# A nanobody against yeast cytidine deaminase, one side chain at a time

The starting design was a 117-residue nanobody modelled against cytidine deaminase from Saccharomycetales. It lay across a target helix and a neighbouring strand, touching them with its three variable loops (the CDRs) and part of its framework.

Target sequence: MPQLDLNNLQPPFSQDHRGLTDVEFETLKTKALEARNLSYSPYSNFKVGCSILLPDNTFIKGANVENASYGACICAERTTITHAVMLGHRSFKALAVSTELESIASPCGICRQVIREFADEKLTLPIFMFNKDGSKFVKMTLDDLLPLSFGPEQLQ

Starting nanobody: EVQLVESGGGLVQPGGSLTLSCAASGFTFSDASMAWYRQAPGKKRELVAYITSDGSTYYMKSVKGRFTISRDNAKNSVYLQMNSLRAEDTAVYYCAADLPYYPPEYWGQGTLVTVSS

Predicted structure:
Amino acid sequence: MPQLDLNNLQPPFSQDHRGLTDVEFETLKTKALEARNLSYSPYSNFKVGCSILLPDNTFIKGANVENASYGACICAERTTITHAVMLGHRSFKALAVSTELESIASPCGICRQVIREFADEKLTLPIFMFNKDGSKFVKMTLDDLLPLSFGPEQLQ
Amino acid sequence: EVQLVESGGGLVQPGGSLTLSCAASGFTFSDASMAWYRQAPGKKRELVAYITSDGSTYYMKSVKGRFTISRDNAKNSVYLQMNSLRAEDTAVYYCAADLPYYPPEYWGQGTLVTVSS
């Protein structure tokens, strides 16, 4: 995948905070970076952290959980979302991921569909993608990541 | 058991100052990031200030320059120094702990701050 030029971003890539206050953004970032410490990744040694800003303006975090059968691995986004759901949350204000790469990596296709299930009606949920130390990031909405996506509205 | 106990709330006049304290127990305090939230009647909860385990600090815009979050790892405590208080700062203030090994935050019971003439 070619690397993004963070000095010359074009839509749909951006770095705006999408209405988050500065403390909310920095906290979301820090929690995603710290969440890598929760990772169980003995096979790849590749830690991924995720953080979610909830509608009640609090946060939850999670990380990837690997399995010896690689098809059973659970990505950071999915562990974090399923935990938030078990705590009673059904929508999110923002989601961030951080990997150990120096460059930007985005959620996998499975994770994009899982995020879609809980995204706002207009699919504007901001997803922040941080590199290892948080010095580089890009923001996209869920609709940017999964255009014309299948969601709960289509099972009415 | 994780416990967070806030203190230092009270009635104060506009322009005044107040120091909130939060005593923590039941976890390794130096590993945690700590936060102050507030909730005014009829309003959504707000993240006011955040301090990482290594001491980096972040503030919401309306309190930056007036409030200071700090921590004392020897006393297992986090503080919020509130200066130049305004009526809109009236709220219940909550201490929260973000532990590196648990996904959700832990919360105290809250302490009321009332800014009124």

Residues are numbered sequentially along each chain, without an antibody numbering scheme. Every structure and binding verdict here came from computation, not from experiment.

Along the helix, the binder's Leu47, Tyr50 and Tyr58 covered a patch including the target's Val23, Glu26, Thr27 and Thr30, while its Ser33 hydrogen-bonded to target Glu34. In CDR3, Asp98 formed salt bridges with target Lys31 and Lys61, and binder Glu105 also paired with Lys31. The same loop's Pro103 and Pro104 rested against target His83, and the framework's Arg45 and Trp107 met the target strand at Thr58.

Each round made one replacement in the parent, meaning the best design up to that point.

## Along the target helix

Round 1 made E105D in CDR3, where the glutamate had both leaned on target Lys31 and paired with its charge. The variant came out ahead in the prediction and became the parent. Aspartate, one methylene shorter, gave up the packing but kept the salt bridge. A shorter side chain may lose less freedom when it settles into a charge pair.

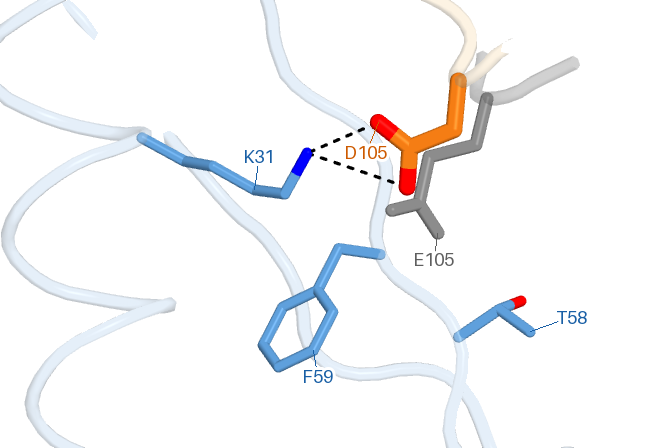
E105D near target Lys31, Thr58 and Phe59, with the old side chain in gray, the new one in orange and target residues in blue. These views use one predicted model apiece and draw its polar contacts as dashes; the text counts only contacts that most of the models share.

Round 2 made S33N in CDR1. In the current parent, the serine only grazed target Glu34. The variant was expected to be a much stronger binder, and it was carried forward. Asn33 hydrogen-bonded to Glu34, probably because its amide reached the carboxylate more easily than the short hydroxyl had. Elsewhere, binder Pro103 lost its packing against target Lys61.

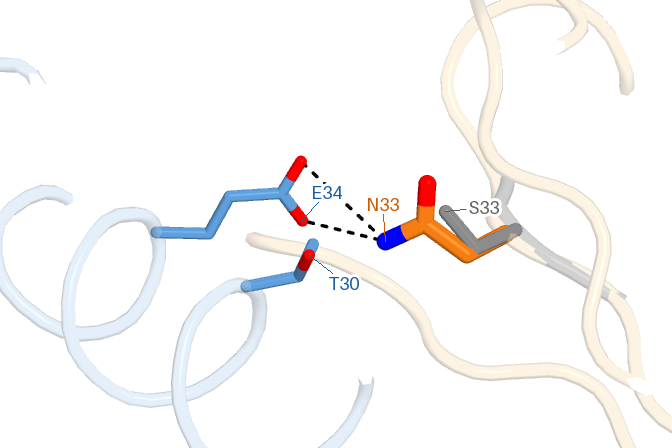
S33N beside target Thr30 and Glu34.

In round 3, Y50N replaced the CDR2 ring that lay against target Thr27 and Thr30. The prediction was about level, so the parent stayed. Asn50 made only faint contact with target Val23 and Thr27, and the contacts did not explain why losing the ring cost so little.

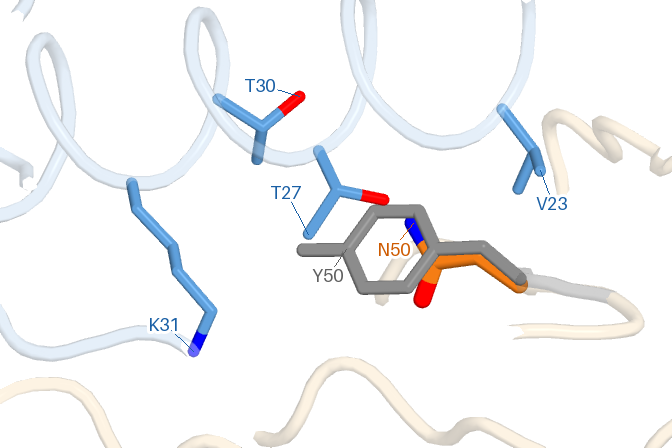
Y50N with target Val23, Thr27, Thr30 and Lys31.

Round 4 tried Y59M, at a binder tyrosine that just brushed target Val23. Predicted binding hardly moved, and the tyrosine was kept. Methionine brushed the same valine, suggesting a position at the rim of the interface.

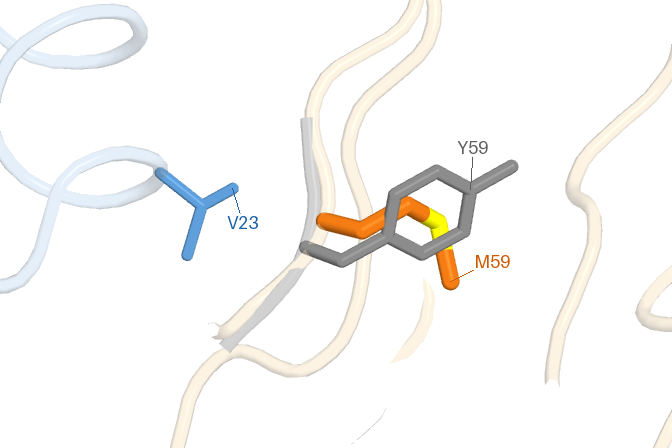
Y59M near target Val23.

Round 5 returned to the binder tyrosine covering target Thr27 and Thr30, with Y50T. This variant came out behind in the prediction and was dropped. Thr50 sat against target Val23 instead. Its short, branched side chain may have suited the site less well than either tyrosine or the slightly longer asparagine, though the contacts alone did not show why asparagine fared better.

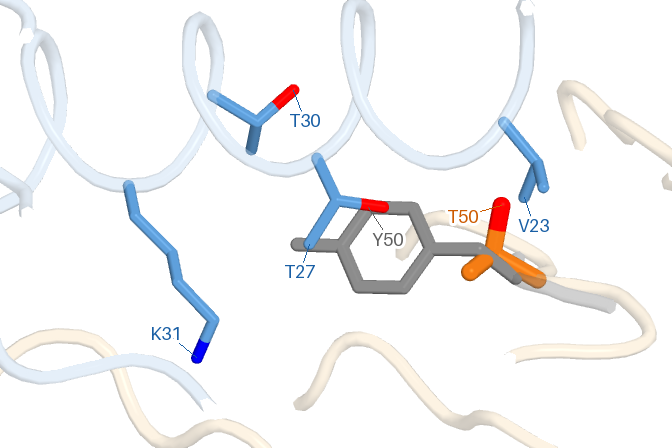
Y50T with target Val23, Thr27, Thr30 and Lys31.

## The lysine pair and the surfaces on either side

Round 6 made D98E. The binder's aspartate pressed against target Lys31 and bridged to Lys31 and Lys61, close to the like charge of target Glu34. A much weaker binder was predicted, and the parent stood. Glu98 kept the same kinds of contact with the same partners, so no missing interaction accounted for the drop. Its extra length may have been awkward to fit between the lysines with Glu34 nearby.

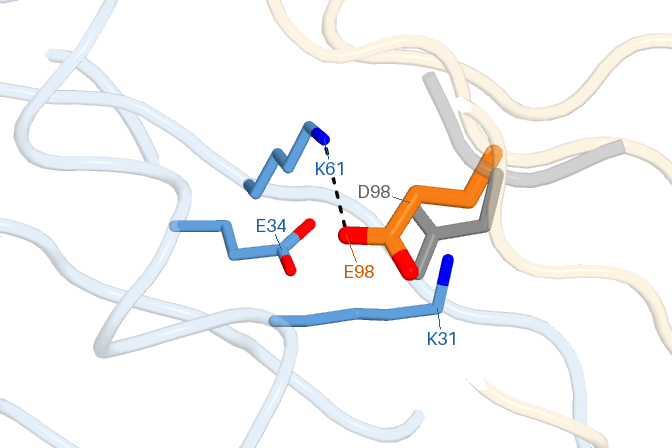
D98E among target Lys31, Glu34 and Lys61.

In round 7, Y59W put a larger ring in place of the binder tyrosine that skimmed target Val23. The computed result was a near tie, leaving the parent unchanged. Tryptophan also only skimmed Val23, so its added surface apparently went unused.

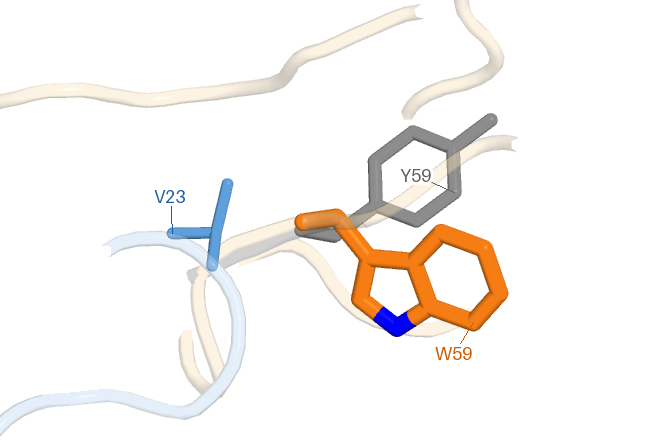
Y59W near target Val23.

Round 8 tried P103D in CDR3. The proline lay against target Leu38 and shared a backbone-to-backbone hydrogen bond with target Lys61. The variant was expected to bind about as well as the parent and was not adopted. Asp103 nestled against target Ile60 and Lys61 and hydrogen-bonded to the Lys61 backbone and to target His83. Those bonds may only have repaid the cost of stripping water from a charge and losing proline's rigidity.

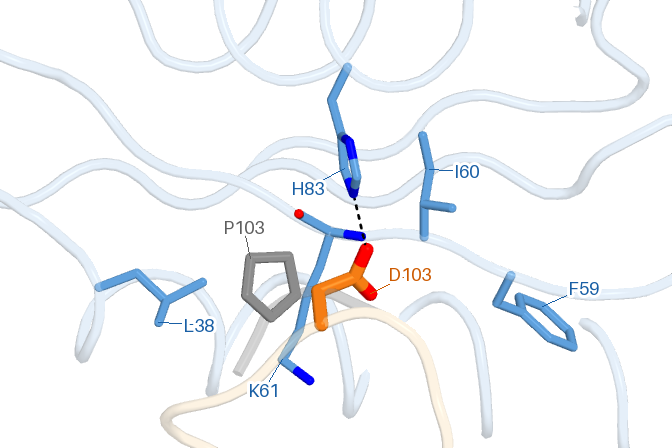
P103D with target Leu38, Ile60, Lys61 and His83.

Round 9, D98F, exchanged the binder's link to target Lys31 and Lys61 for an aromatic ring. It fell far behind in the prediction and was discarded. The variant could not be placed reliably on the target, so there were no new contacts to read. Removing the acid from between the lysines was a likely cause, perhaps compounded by the ring's bulk.

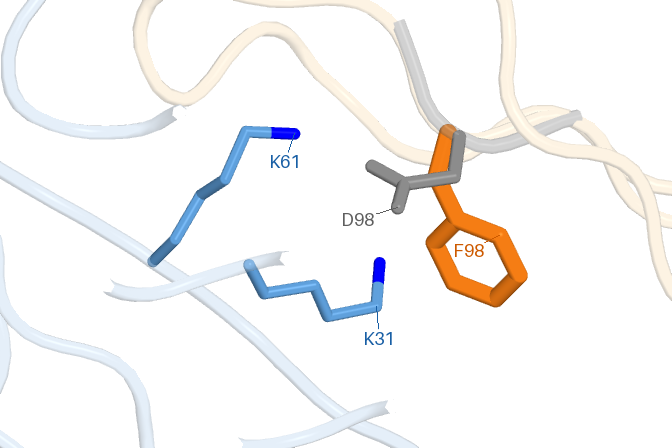
D98F laid onto the parent's pose, with target Lys31 and Lys61.

Round 10 made Y50A, trading the binder ring over target Thr27 and Thr30 for a methyl group. The variant was expected to be a far weaker binder, so Tyr50 remained. No dependable pose emerged. Taken with asparagine and threonine, this suggested that the position needed some reach, and perhaps a polar tip, but not necessarily a ring.

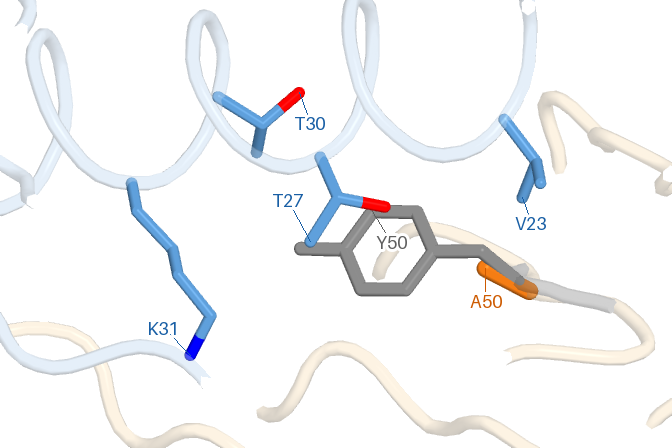
Y50A laid onto the parent's pose, with target Val23, Thr27, Thr30 and Lys31.

## The target strand and the surrounding binder loops

Round 11 made P104V, at a CDR3 proline that by then made only slight contact with target His83. The prediction put this variant ahead, and it became the parent. Val104 packed against target Ile60, while binder Leu47 lost its packing with target Glu24. Valine's branched hydrocarbon probably made a better hydrophobic partner for the strand, though a less constrained backbone could also have helped.

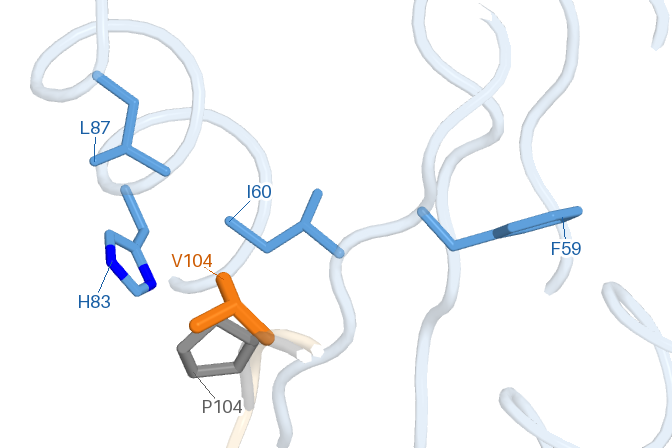
P104V with target Phe59, Ile60, His83 and Leu87.

In round 12, L99T changed a binder residue whose backbone hydrogen-bonded to target Lys61. Modelled binding was essentially the same, and leucine stayed. Thr99 kept the bond, consistent with a contact that depended little on the side chain.

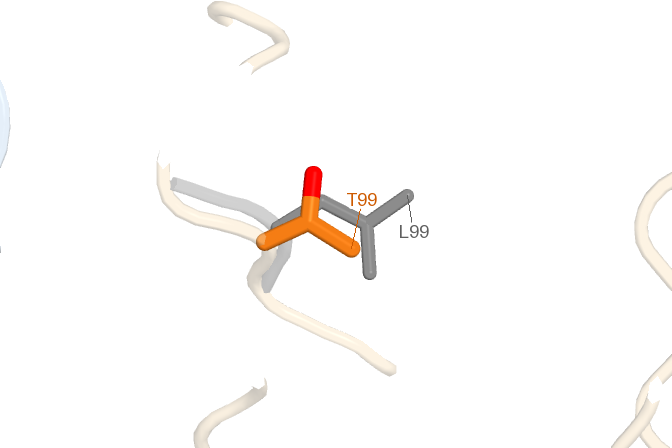
L99T, with no target residue close enough to be drawn.

Round 13 tried S56K, at a CDR2 serine with no consistent target contact. The variant drew roughly even in the prediction and was set aside. Lysine found no lasting partner either, presumably because it sat too far from the target for its charge to matter.

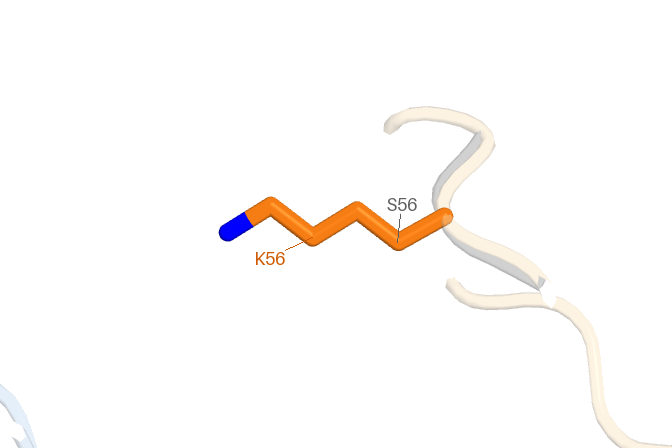
S56K, with no target residue near enough to appear.

Round 14, Y101S, shrank a CDR3 tyrosine that rested on target Asn37. Predicted binding showed no clear change, so the parent was retained. Ser101 merely grazed target Leu38, implying that the ring's contact with Asn37 had contributed little.

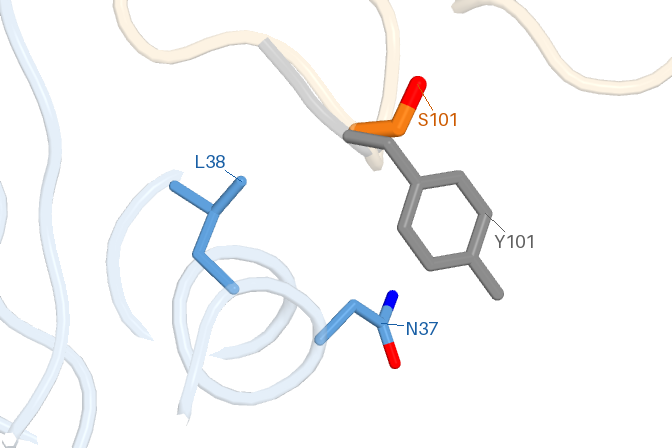
Y101S beside target Asn37 and Leu38.

## From target Lys31 to the start of the helix

Round 15 made D105R, reversing the charge of the binder aspartate paired with target Lys31. The variant came out far behind in the prediction and was not kept. Its pose was too uncertain to interpret, but replacing a salt bridge with repulsion between positive charges was a plausible explanation.

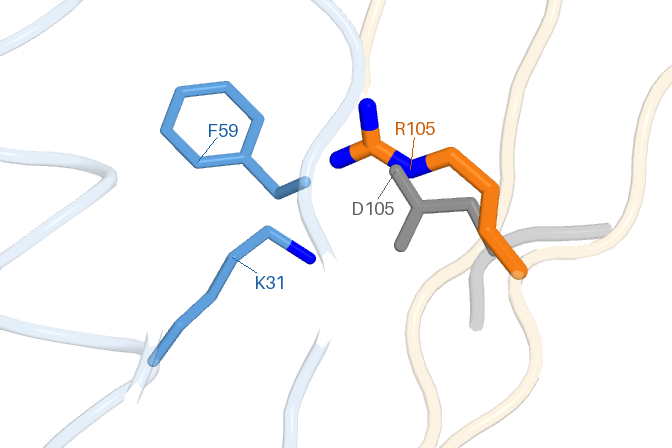
D105R laid onto the parent's pose, with target Lys31 and Phe59.

In round 16, D98Y replaced the binder aspartate bridging target Lys31 and Lys61. Expected binding was much weaker, and the parent stayed. Tyr98 lay against target Thr27 and Lys31 with no salt bridges, and the surrounding contacts shifted. Binder Tyr37 gained a hydrogen bond to the backbone of target Asn57, and binder Tyr50 traded packing for a hydrogen bond at target Thr30. The backbone of binder Tyr102 bonded to target Lys61, while binder Pro103 lost its own backbone bond there and its contact with target His83. The new interactions apparently could not make up for the lost charge pairing.

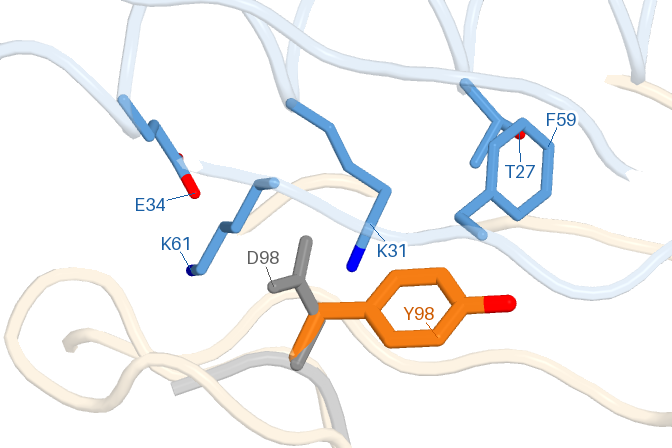
D98Y among target Thr27, Lys31, Glu34, Phe59 and Lys61.

Round 17 tried D98Q, putting a neutral amide where the binder's acid had met target Lys31 and Lys61. The prediction placed it far behind the parent, which kept its aspartate. Gln98 still lay against Lys31, but the salt bridges were gone. Removing the like charge near target Glu34 seemed to be poor compensation. Together with glutamate and the aromatic variants, this suggested that both negative charge and short length mattered.

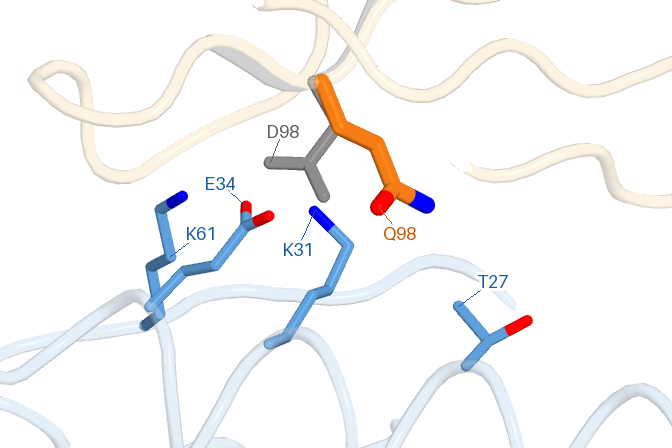
D98Q among target Thr27, Lys31, Glu34 and Lys61.

Round 18, Y59F, removed the hydroxyl from a binder tyrosine in glancing contact with target Asp22 and Val23. The variant was about even in the prediction and was not carried forward. Phe59 touched the same residues just as lightly, so the hydroxyl appeared dispensable.

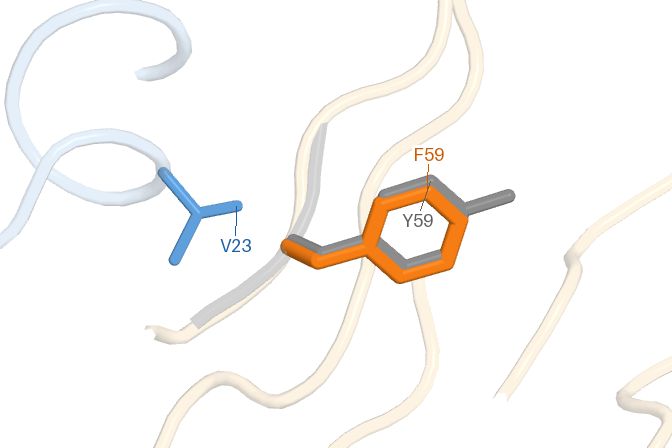
Y59F near target Val23.

## The interface as a whole

The highest-ranked design of the series carried S33N+P104V+E105D. It was expected to be a much stronger binder than the starting design, and its interface was modelled with confidence.

Final nanobody: EVQLVESGGGLVQPGGSLTLSCAASGFTFSDANMAWYRQAPGKKRELVAYITSDGSTYYMKSVKGRFTISRDNAKNSVYLQMNSLRAEDTAVYYCAADLPYYPVDYWGQGTLVTVSS

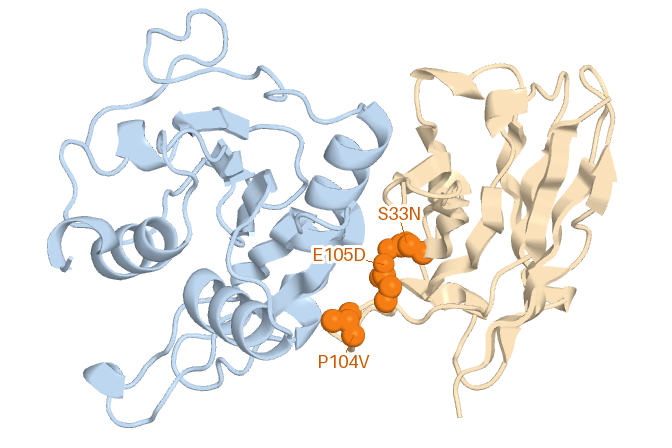
The final complex, with the target in pale blue, the binder in pale orange and the side chains that differ from the start as orange spheres.

Above all, the predictions favored short acids facing the target's lysines. Binder position 98 did best as aspartate between target Lys31 and Lys61, and every alternative tried there fell far behind, even glutamate. At binder position 105, aspartate ranked above glutamate and far above arginine.

Around that charged centre, the predictions favored an asparagine at binder position 33 to hydrogen-bond with target Glu34, and a compact hydrophobic valine at 104 to meet target Ile60. Binder position 50 did well with tyrosine over target Thr27 and Thr30, and it tolerated asparagine. The framework's Lys44, Arg45, Leu47 and Trp107, along with CDR2's Tyr58, also touched the target in the final model, but their preferences were not tested.

The replacements tried at binder positions 56, 59, 99, 101 and 103 made little predicted difference. What the predictions advised against was lengthening or neutralizing the binder's Asp98, placing a positive charge at 105, or cutting Tyr50 down to threonine or alanine.